# Mutants of a nanobody designed against Shewanella DsrF

Target, the intracellular sulfur oxidation protein DsrF: MKKICVIFRKSPIGNTSSREGLDFAMLSASFEQEVSIIFTDEAVLHLLPEQQPELVGSKDYLSTFKALSLYDIDTVLVCQNSAVQFGITSKDFNFEAELASEKHIQTLIQQSNEVVVY

Starting nanobody (VHH): QVQLVESGGGLVQPGGSLRLSCAASGFELGFAFMNWVRQPPGKGLEWVSAISPFGSITYYADSVEGRFTIIRDNDKKMVYLQMTSLKTEDTAVYYCARVPPGRRRLGRGEVIPEGQGTQVTVSS

Predicted starting complex, target first:
Amino acid sequence: MKKICVIFRKSPIGNTSSREGLDFAMLSASFEQEVSIIFTDEAVLHLLPEQQPELVGSKDYLSTFKALSLYDIDTVLVCQNSAVQFGITSKDFNFEAELASEKHIQTLIQQSNEVVVY
Amino acid sequence: QVQLVESGGGLVQPGGSLRLSCAASGFELGFAFMNWVRQPPGKGLEWVSAISPFGSITYYADSVEGRFTIIRDNDKKMVYLQMTSLKTEDTAVYYCARVPPGRRRLGRGEVIPEGQGTQVTVSS
Repeated sequence: MKKICVIFRKSPIGNTSSREGLDFAMLSASFEQEVSIIFTDEAVLHLLPEQQPELVGSKDYLSTFKALSLYDIDTVLVCQNSAVQFGITSKDFNFEAELASEKHIQTLIQQSNEVVVY
Repeated sequence: QVQLVESGGGLVQPGGSLRLSCAASGFELGFAFMNWVRQPPGKGLEWVSAISPFGSITYYADSVEGRFTIIRDNDKKMVYLQMTSLKTEDTAVYYCARVPPGRRRLGRGEVIPEGQGTQVTVSS
């Protein structure tokens, strides 16, 4: 069983990168890999309460983040520095996630067999 | 209540084409890996193809790769199987099937037969 870290860096607005990353995370978990997710940089905007669906492209993709636990993806981290930069606190989270220090994130990355960035 | 309704089957000659449709209701299609499976006459179920929730990853059985294309449209709650270069060996009842979240094995997972399927017959 491989440990796979999927890092999201891009905003949910104006790109499809997060859809590809979510498909990959769910695929990996379906093949019994241990998957962890990190939101950093502009991707922390995914944690905000539901945005206008037309700006994001589809409400189905946003609601799928709420289903991560159904795929046994229980480690979902949000870069604390990035969250502060965008004025986001854990009260704002629209799905289960944990604020994480840079040290915590670096440790998770170092412990991973593969790291994929979206 | 989960419903999967297959359609679009028929009689075609070898080398012909068909497009199968699967109308889904009663669950969040965007959460599910979707599959096509088929049952040839007198045989068990064979896995044919799978597609990831957003369609960015597709898989095909060796016997159909290059000839079949799986497609999904989450807004219309539809999954399709575009079949080309059909062979007599492709004759079967075709079913779409989902793999519920949290279940293992993509592409060869459990088949949950919730529809009646659609008959494809490839014959001279």

The site lay mainly on two helical stretches of DsrF, R19 to S30 and S63 to Y71, and their adjoining loops. Binder S52, F54 and S56 hydrogen-bonded to target D23, while binder F33, P53, I57 and Y59 covered the neighbouring hydrophobic patch of target M26 and L27. Numbering is sequential along each chain and follows no antibody scheme.

All structures and effects on binding were computed from models of the complex, and none was measured.

## 1. F54→Y

F54→Y was predicted to weaken binding greatly. Binder F54 had rested against target R19, L22, D23, Y61 and T64, whereas the mutant could not be placed reliably. The added hydroxyl may have been hard to accommodate in this design's binding geometry.

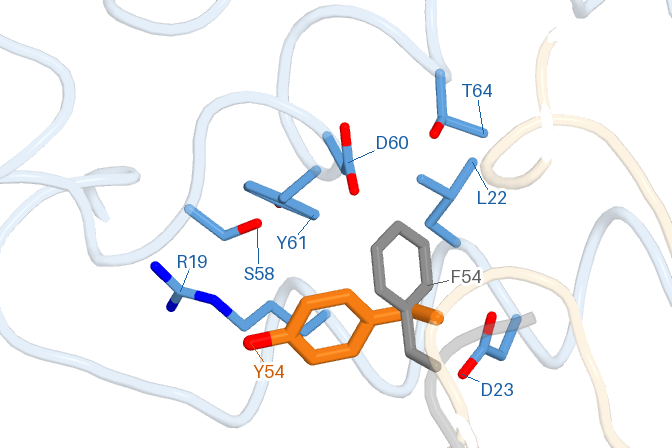
Binder F54→Y near target R19, D23, Y61 and T64, with the old side chain gray, the new one orange and target residues blue. Dashes in these pictures mark polar contacts in a single prediction; the discussion ignores those that don't recur across predictions.

## 2. S56→I + P101→Y

S56→I + P101→Y scored far below the starting design. Binder S56 had hydrogen-bonded to target D23, and binder P101 had touched target L70 and Y71. No dependable complex emerged; the lost hydroxyl or the added bulk at either position could have been responsible.

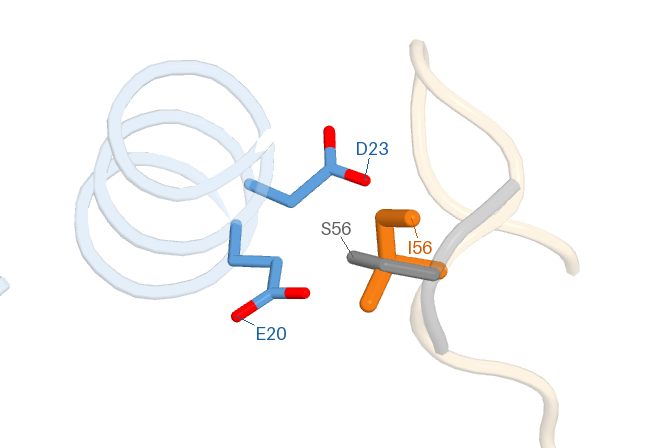
Binder S56→I beside target E20 and D23.

## 3. F54→H

F54→H gave a much poorer predicted binder than the start, with an uncertain binding mode. Histidine is smaller and more polar than phenylalanine, and probably suited the surface around target L22 and Y61 less well.

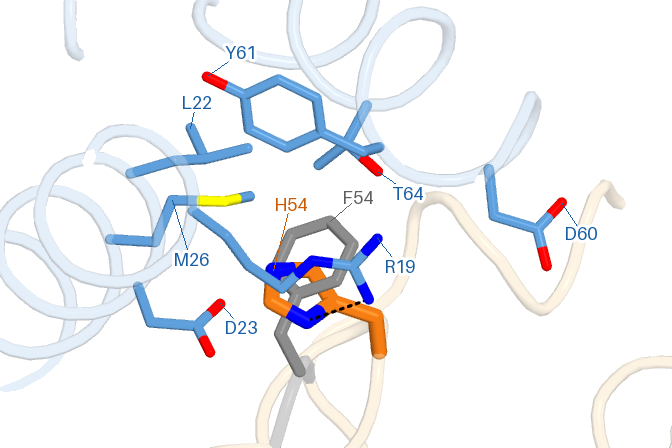
Binder F54→H among target R19, L22, D23, Y61 and T64.

## 4. F33→A

By the score, F33→A was inferior to the start. The binder's ring had covered target M26, L27 and Y71, and the mutant lacked a reliable placement. Alanine presumably gave up that packing without supplying another interaction.

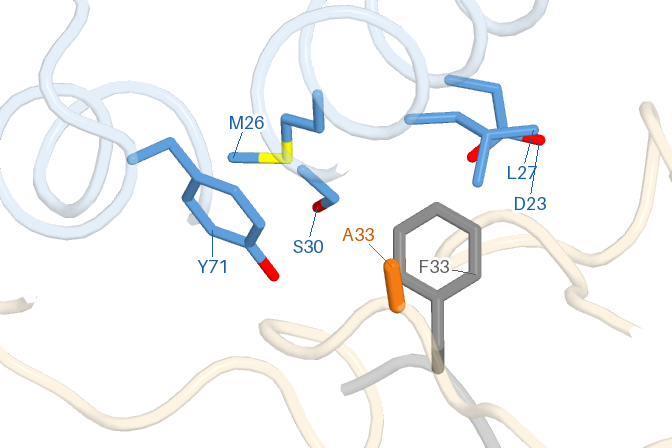
Binder F33→A facing target M26, L27, S30 and Y71.

## 5. S56→P

S56→P was predicted to weaken binding sharply, and its contacts could not be assigned. Binder S56 had bonded to target D23 through both side chain and backbone. Proline has neither a hydroxyl nor an amide hydrogen, so it probably removed both bonds.

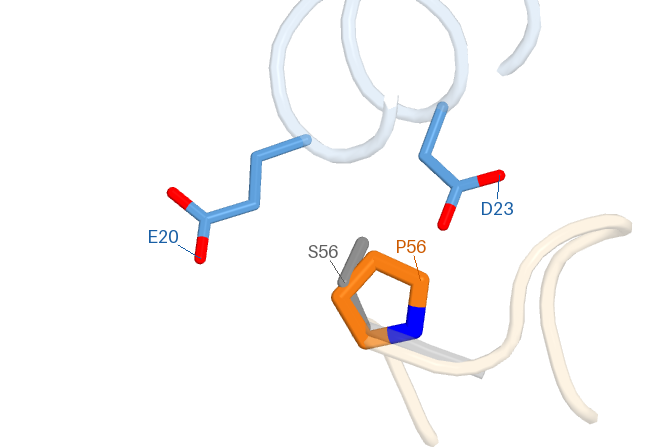
Binder S56→P, laid onto the earlier pose, near target E20 and D23.

## 6. I57→F

I57→F was predicted to strengthen binding, and this mutant became the working design. Binder I57 had contacted target D23 and L27; phenylalanine kept both and also reached target F24. The larger aromatic side chain likely covered more of this helix's hydrophobic face.

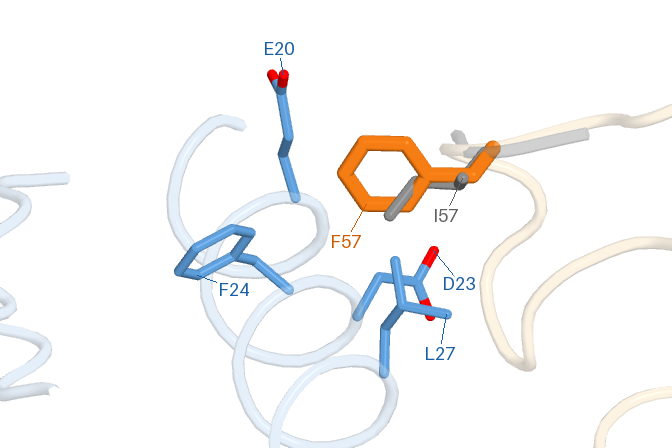
Binder I57→F against target E20, D23, F24 and L27.

## 7. G30→E + F54→D

G30→E + F54→D scored far below the working design and yielded no trustworthy complex. Binder G30 had only grazed target T64, whereas binder F54 had been extensively packed. Replacing that ring with a carboxylate near target D23 was the likelier cause, although the mutations were not separated.

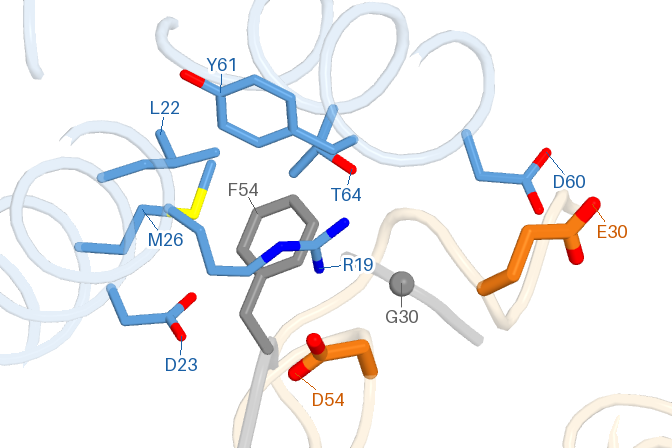
Binder G30→E + F54→D with target R19, D23, D60, Y61 and T64.

## 8. F54→Y + S56→N

F54→Y + S56→N made a far poorer predicted binder than the working design. Both original residues had hydrogen-bonded to target D23, and the mutant's position was unresolved. Enlarging two side chains in this short loop may have disturbed its fit around the aspartate.

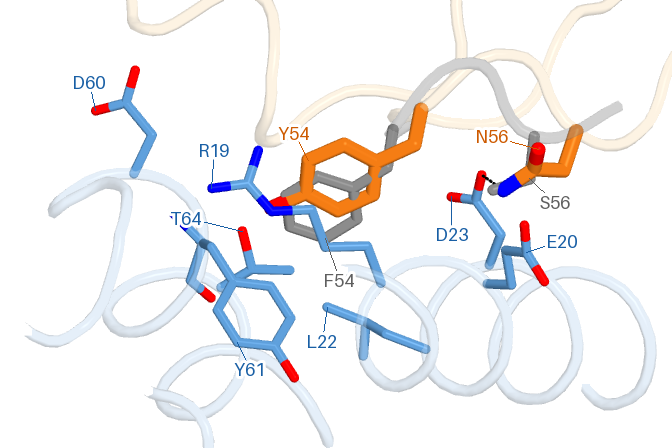
Binder F54→Y + S56→N around target R19, E20, D23 and Y61.

## 9. P101→Q

P101→Q was greatly inferior to the working design by the score. Binder P101 had lain against target L70 and Y71, but no reliable arrangement was found with glutamine. A flexible, polar residue may have lost both the nonpolar contact and proline's restraint on the loop.

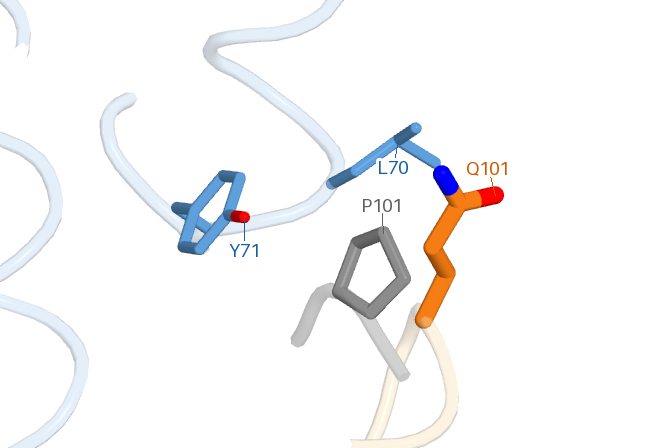
Binder P101→Q next to target L70 and Y71.

## 10. A32→Y

A32→Y scored above the working design and was carried forward with F57. Both alanine and tyrosine made only marginal contact with target Y71, while binder R105 and L106 lost their contacts with target S30. These changes did not explain the gain.

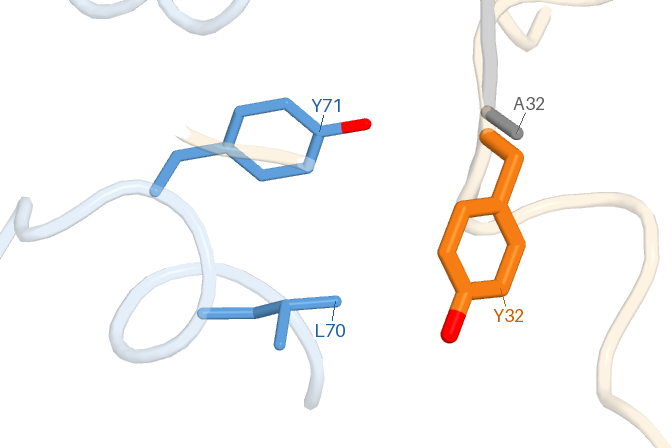
Binder A32→Y near target L70 and Y71.

## 11. G30→E + F33→T

G30→E + F33→T produced a better predicted binder, and both mutations joined the working design. Binder E30, like the glycine before it, scarcely reached target T64. Binder T33 gave up the ring's packing against target M26, L27 and Y71, but hydrogen-bonded to target S30 and, through its backbone, to target Y71.

Elsewhere, binder W47 and A50 met target F31, binder P53 met target D23, and binder F54 left target L22. Binder D75 no longer lay near the like-charged target D60. Together these shifts suggested that the nanobody had reseated, though neither mutation could be credited alone.

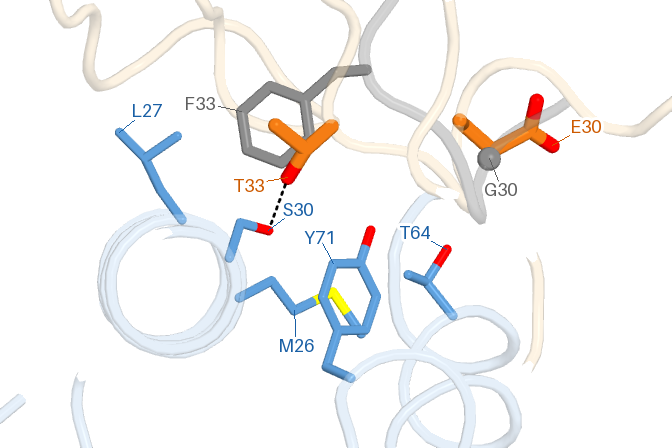
Binder G30→E + F33→T with target M26, L27, S30, T64 and Y71.

## 12. F54→Y + R105→G

F54→Y + R105→G scored about level with the working design and was not kept. Binder Y54 retained most of the ring's contacts and added hydrogen bonds to target T64 and the backbone of target D60. Binder G105 lost arginine's contact with target E32, while binder R108 reached target F31. Gains and losses may have cancelled, and the contrast with mutants 1 and 8 suggested that tolerance of Y54 depended on the surrounding sequence.

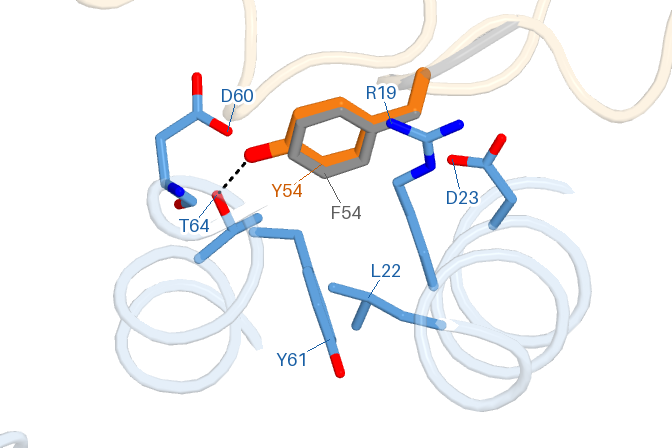
Binder F54→Y among target R19, D23, D60, Y61 and T64.

## 13. R104→K

R104→K left predicted binding essentially unchanged, and arginine was retained. Binder R104 had made a backbone hydrogen bond to target D72, whereas lysine had no consistent partner. That bond apparently contributed little.

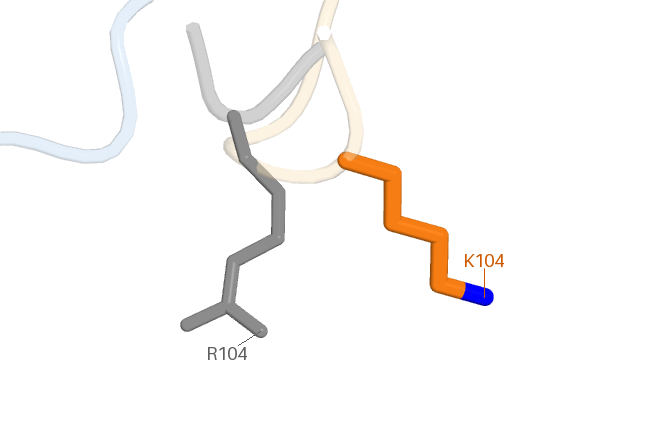
Binder R104→K, with the old binder laid onto the new pose and no target residue near enough to draw.

## 14. S56→N

S56→N scored far below the working design. Binder N56 kept the hydrogen bonds to target D23 and also touched target E20, so its own contacts did not explain the drop. However, binder P53 lost target D23, binder F54 exchanged target D60 for L22, and binder E30 approached the like-charged target D60. The longer side chain may have pushed the nanobody into a less favourable position.

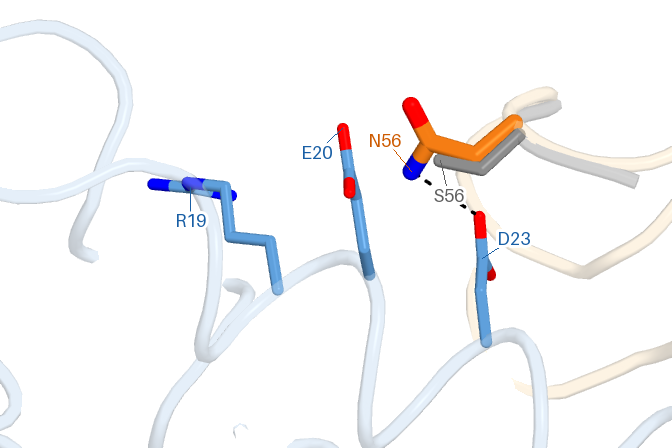
Binder S56→N beside target R19, E20 and D23.

## 15. F57→K

F57→K was predicted to weaken binding severely. Binder F57 had spanned target E20, D23, F24 and L27, and the mutant could not be modelled on the site with confidence. Despite the nearby acids, this position seemed to need hydrophobic surface more than positive charge, consistent with both isoleucine and phenylalanine fitting there.

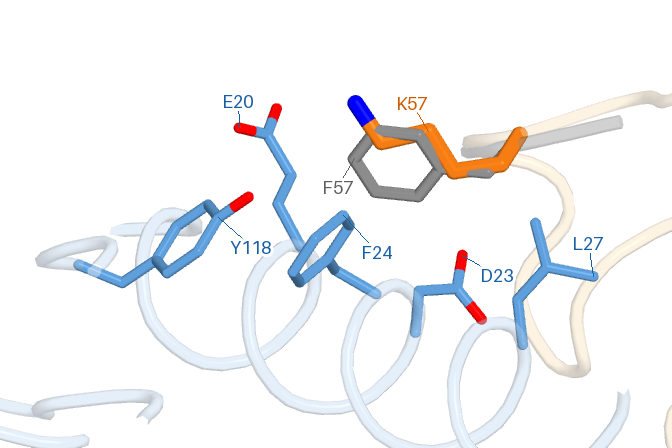
Binder F57→K near target E20, D23, F24, L27 and Y118.

## 16. R105→Y

R105→Y was comparable to the working design by the score and was not adopted. Either side chain leaned against target E32, although binder F54 lost contact with target D60 in the mutant. A positive charge at binder position 105 thus appeared dispensable.

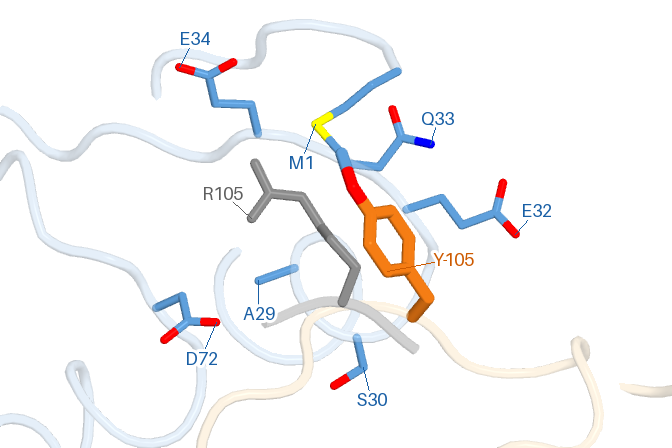
Binder R105→Y near target S30, E32 and D72.

## 17. S52→N + R105→Y

S52→N + R105→Y gave a much poorer predicted binder than the working design, without a well-defined complex. Binder S52 had hydrogen-bonded to target D23 and touched target L27, and binder R105 had contacted target E32. Because R105→Y alone was neutral, S52→N was the probable cause, perhaps through crowding around the aspartate.

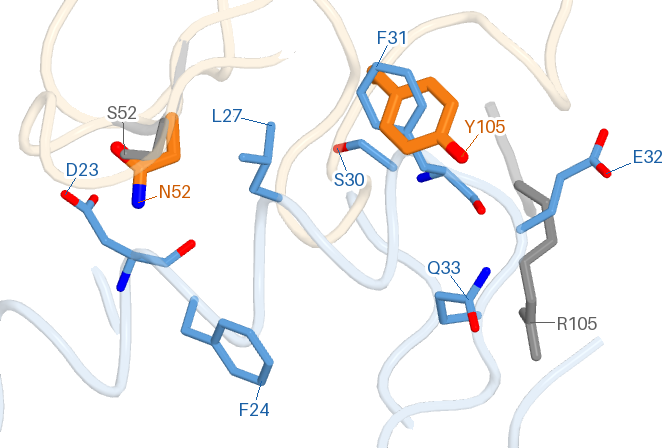
Binder S52→N + R105→Y, laid onto the earlier pose, with target D23, L27, F31 and E32.

## Final design and preferences of the site

The best design was mutant 11, which carried G30→E + A32→Y + F33→T + I57→F. It scored far above the start, and its interface was predicted with moderate confidence. In this model, binder Y32 rested against target L70.

Final sequence: QVQLVESGGGLVQPGGSLRLSCAASGFELEFYTMNWVRQPPGKGLEWVSAISPFGSFTYYADSVEGRFTIIRDNDKKMVYLQMTSLKTEDTAVYYCARVPPGRRRLGRGEVIPEGQGTQVTVSS

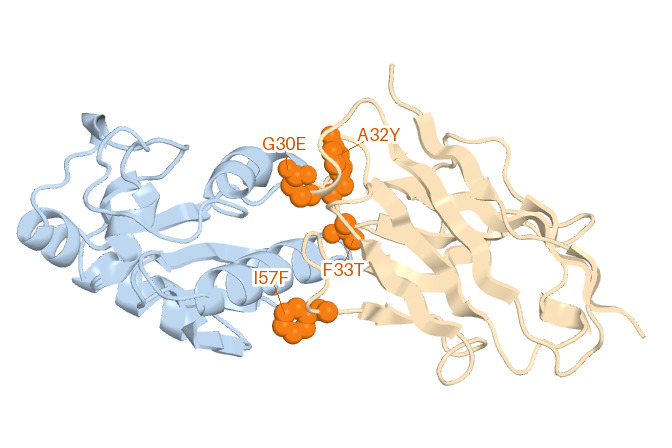
The whole final complex, with the target pale blue, the binder pale orange and side chains that differ from the start as orange spheres.

The predictions favoured a binder that surrounded target D23 with hydrogen bonds from two small serines, S52 and S56, and from the backbone of residues 54 to 56. Aromatic rings flanked this centre, with binder F54 against target R19, Y61 and T64, and binder F57 over target F24 and L27. Binder Y32 and P101 were favoured beside target L70. Binder T33, introduced together with E30, offered a small hydrogen-bonding partner for target S30, while binder positions 104 and 105 tolerated the substitutions tried.

On the binder, the predictions argued against enlarging either serine and against proline at 56, lysine at 57, alanine at 33 or glutamine at 101. Polar replacements for F54 were also disfavoured, with tyrosine tolerated in only one combination.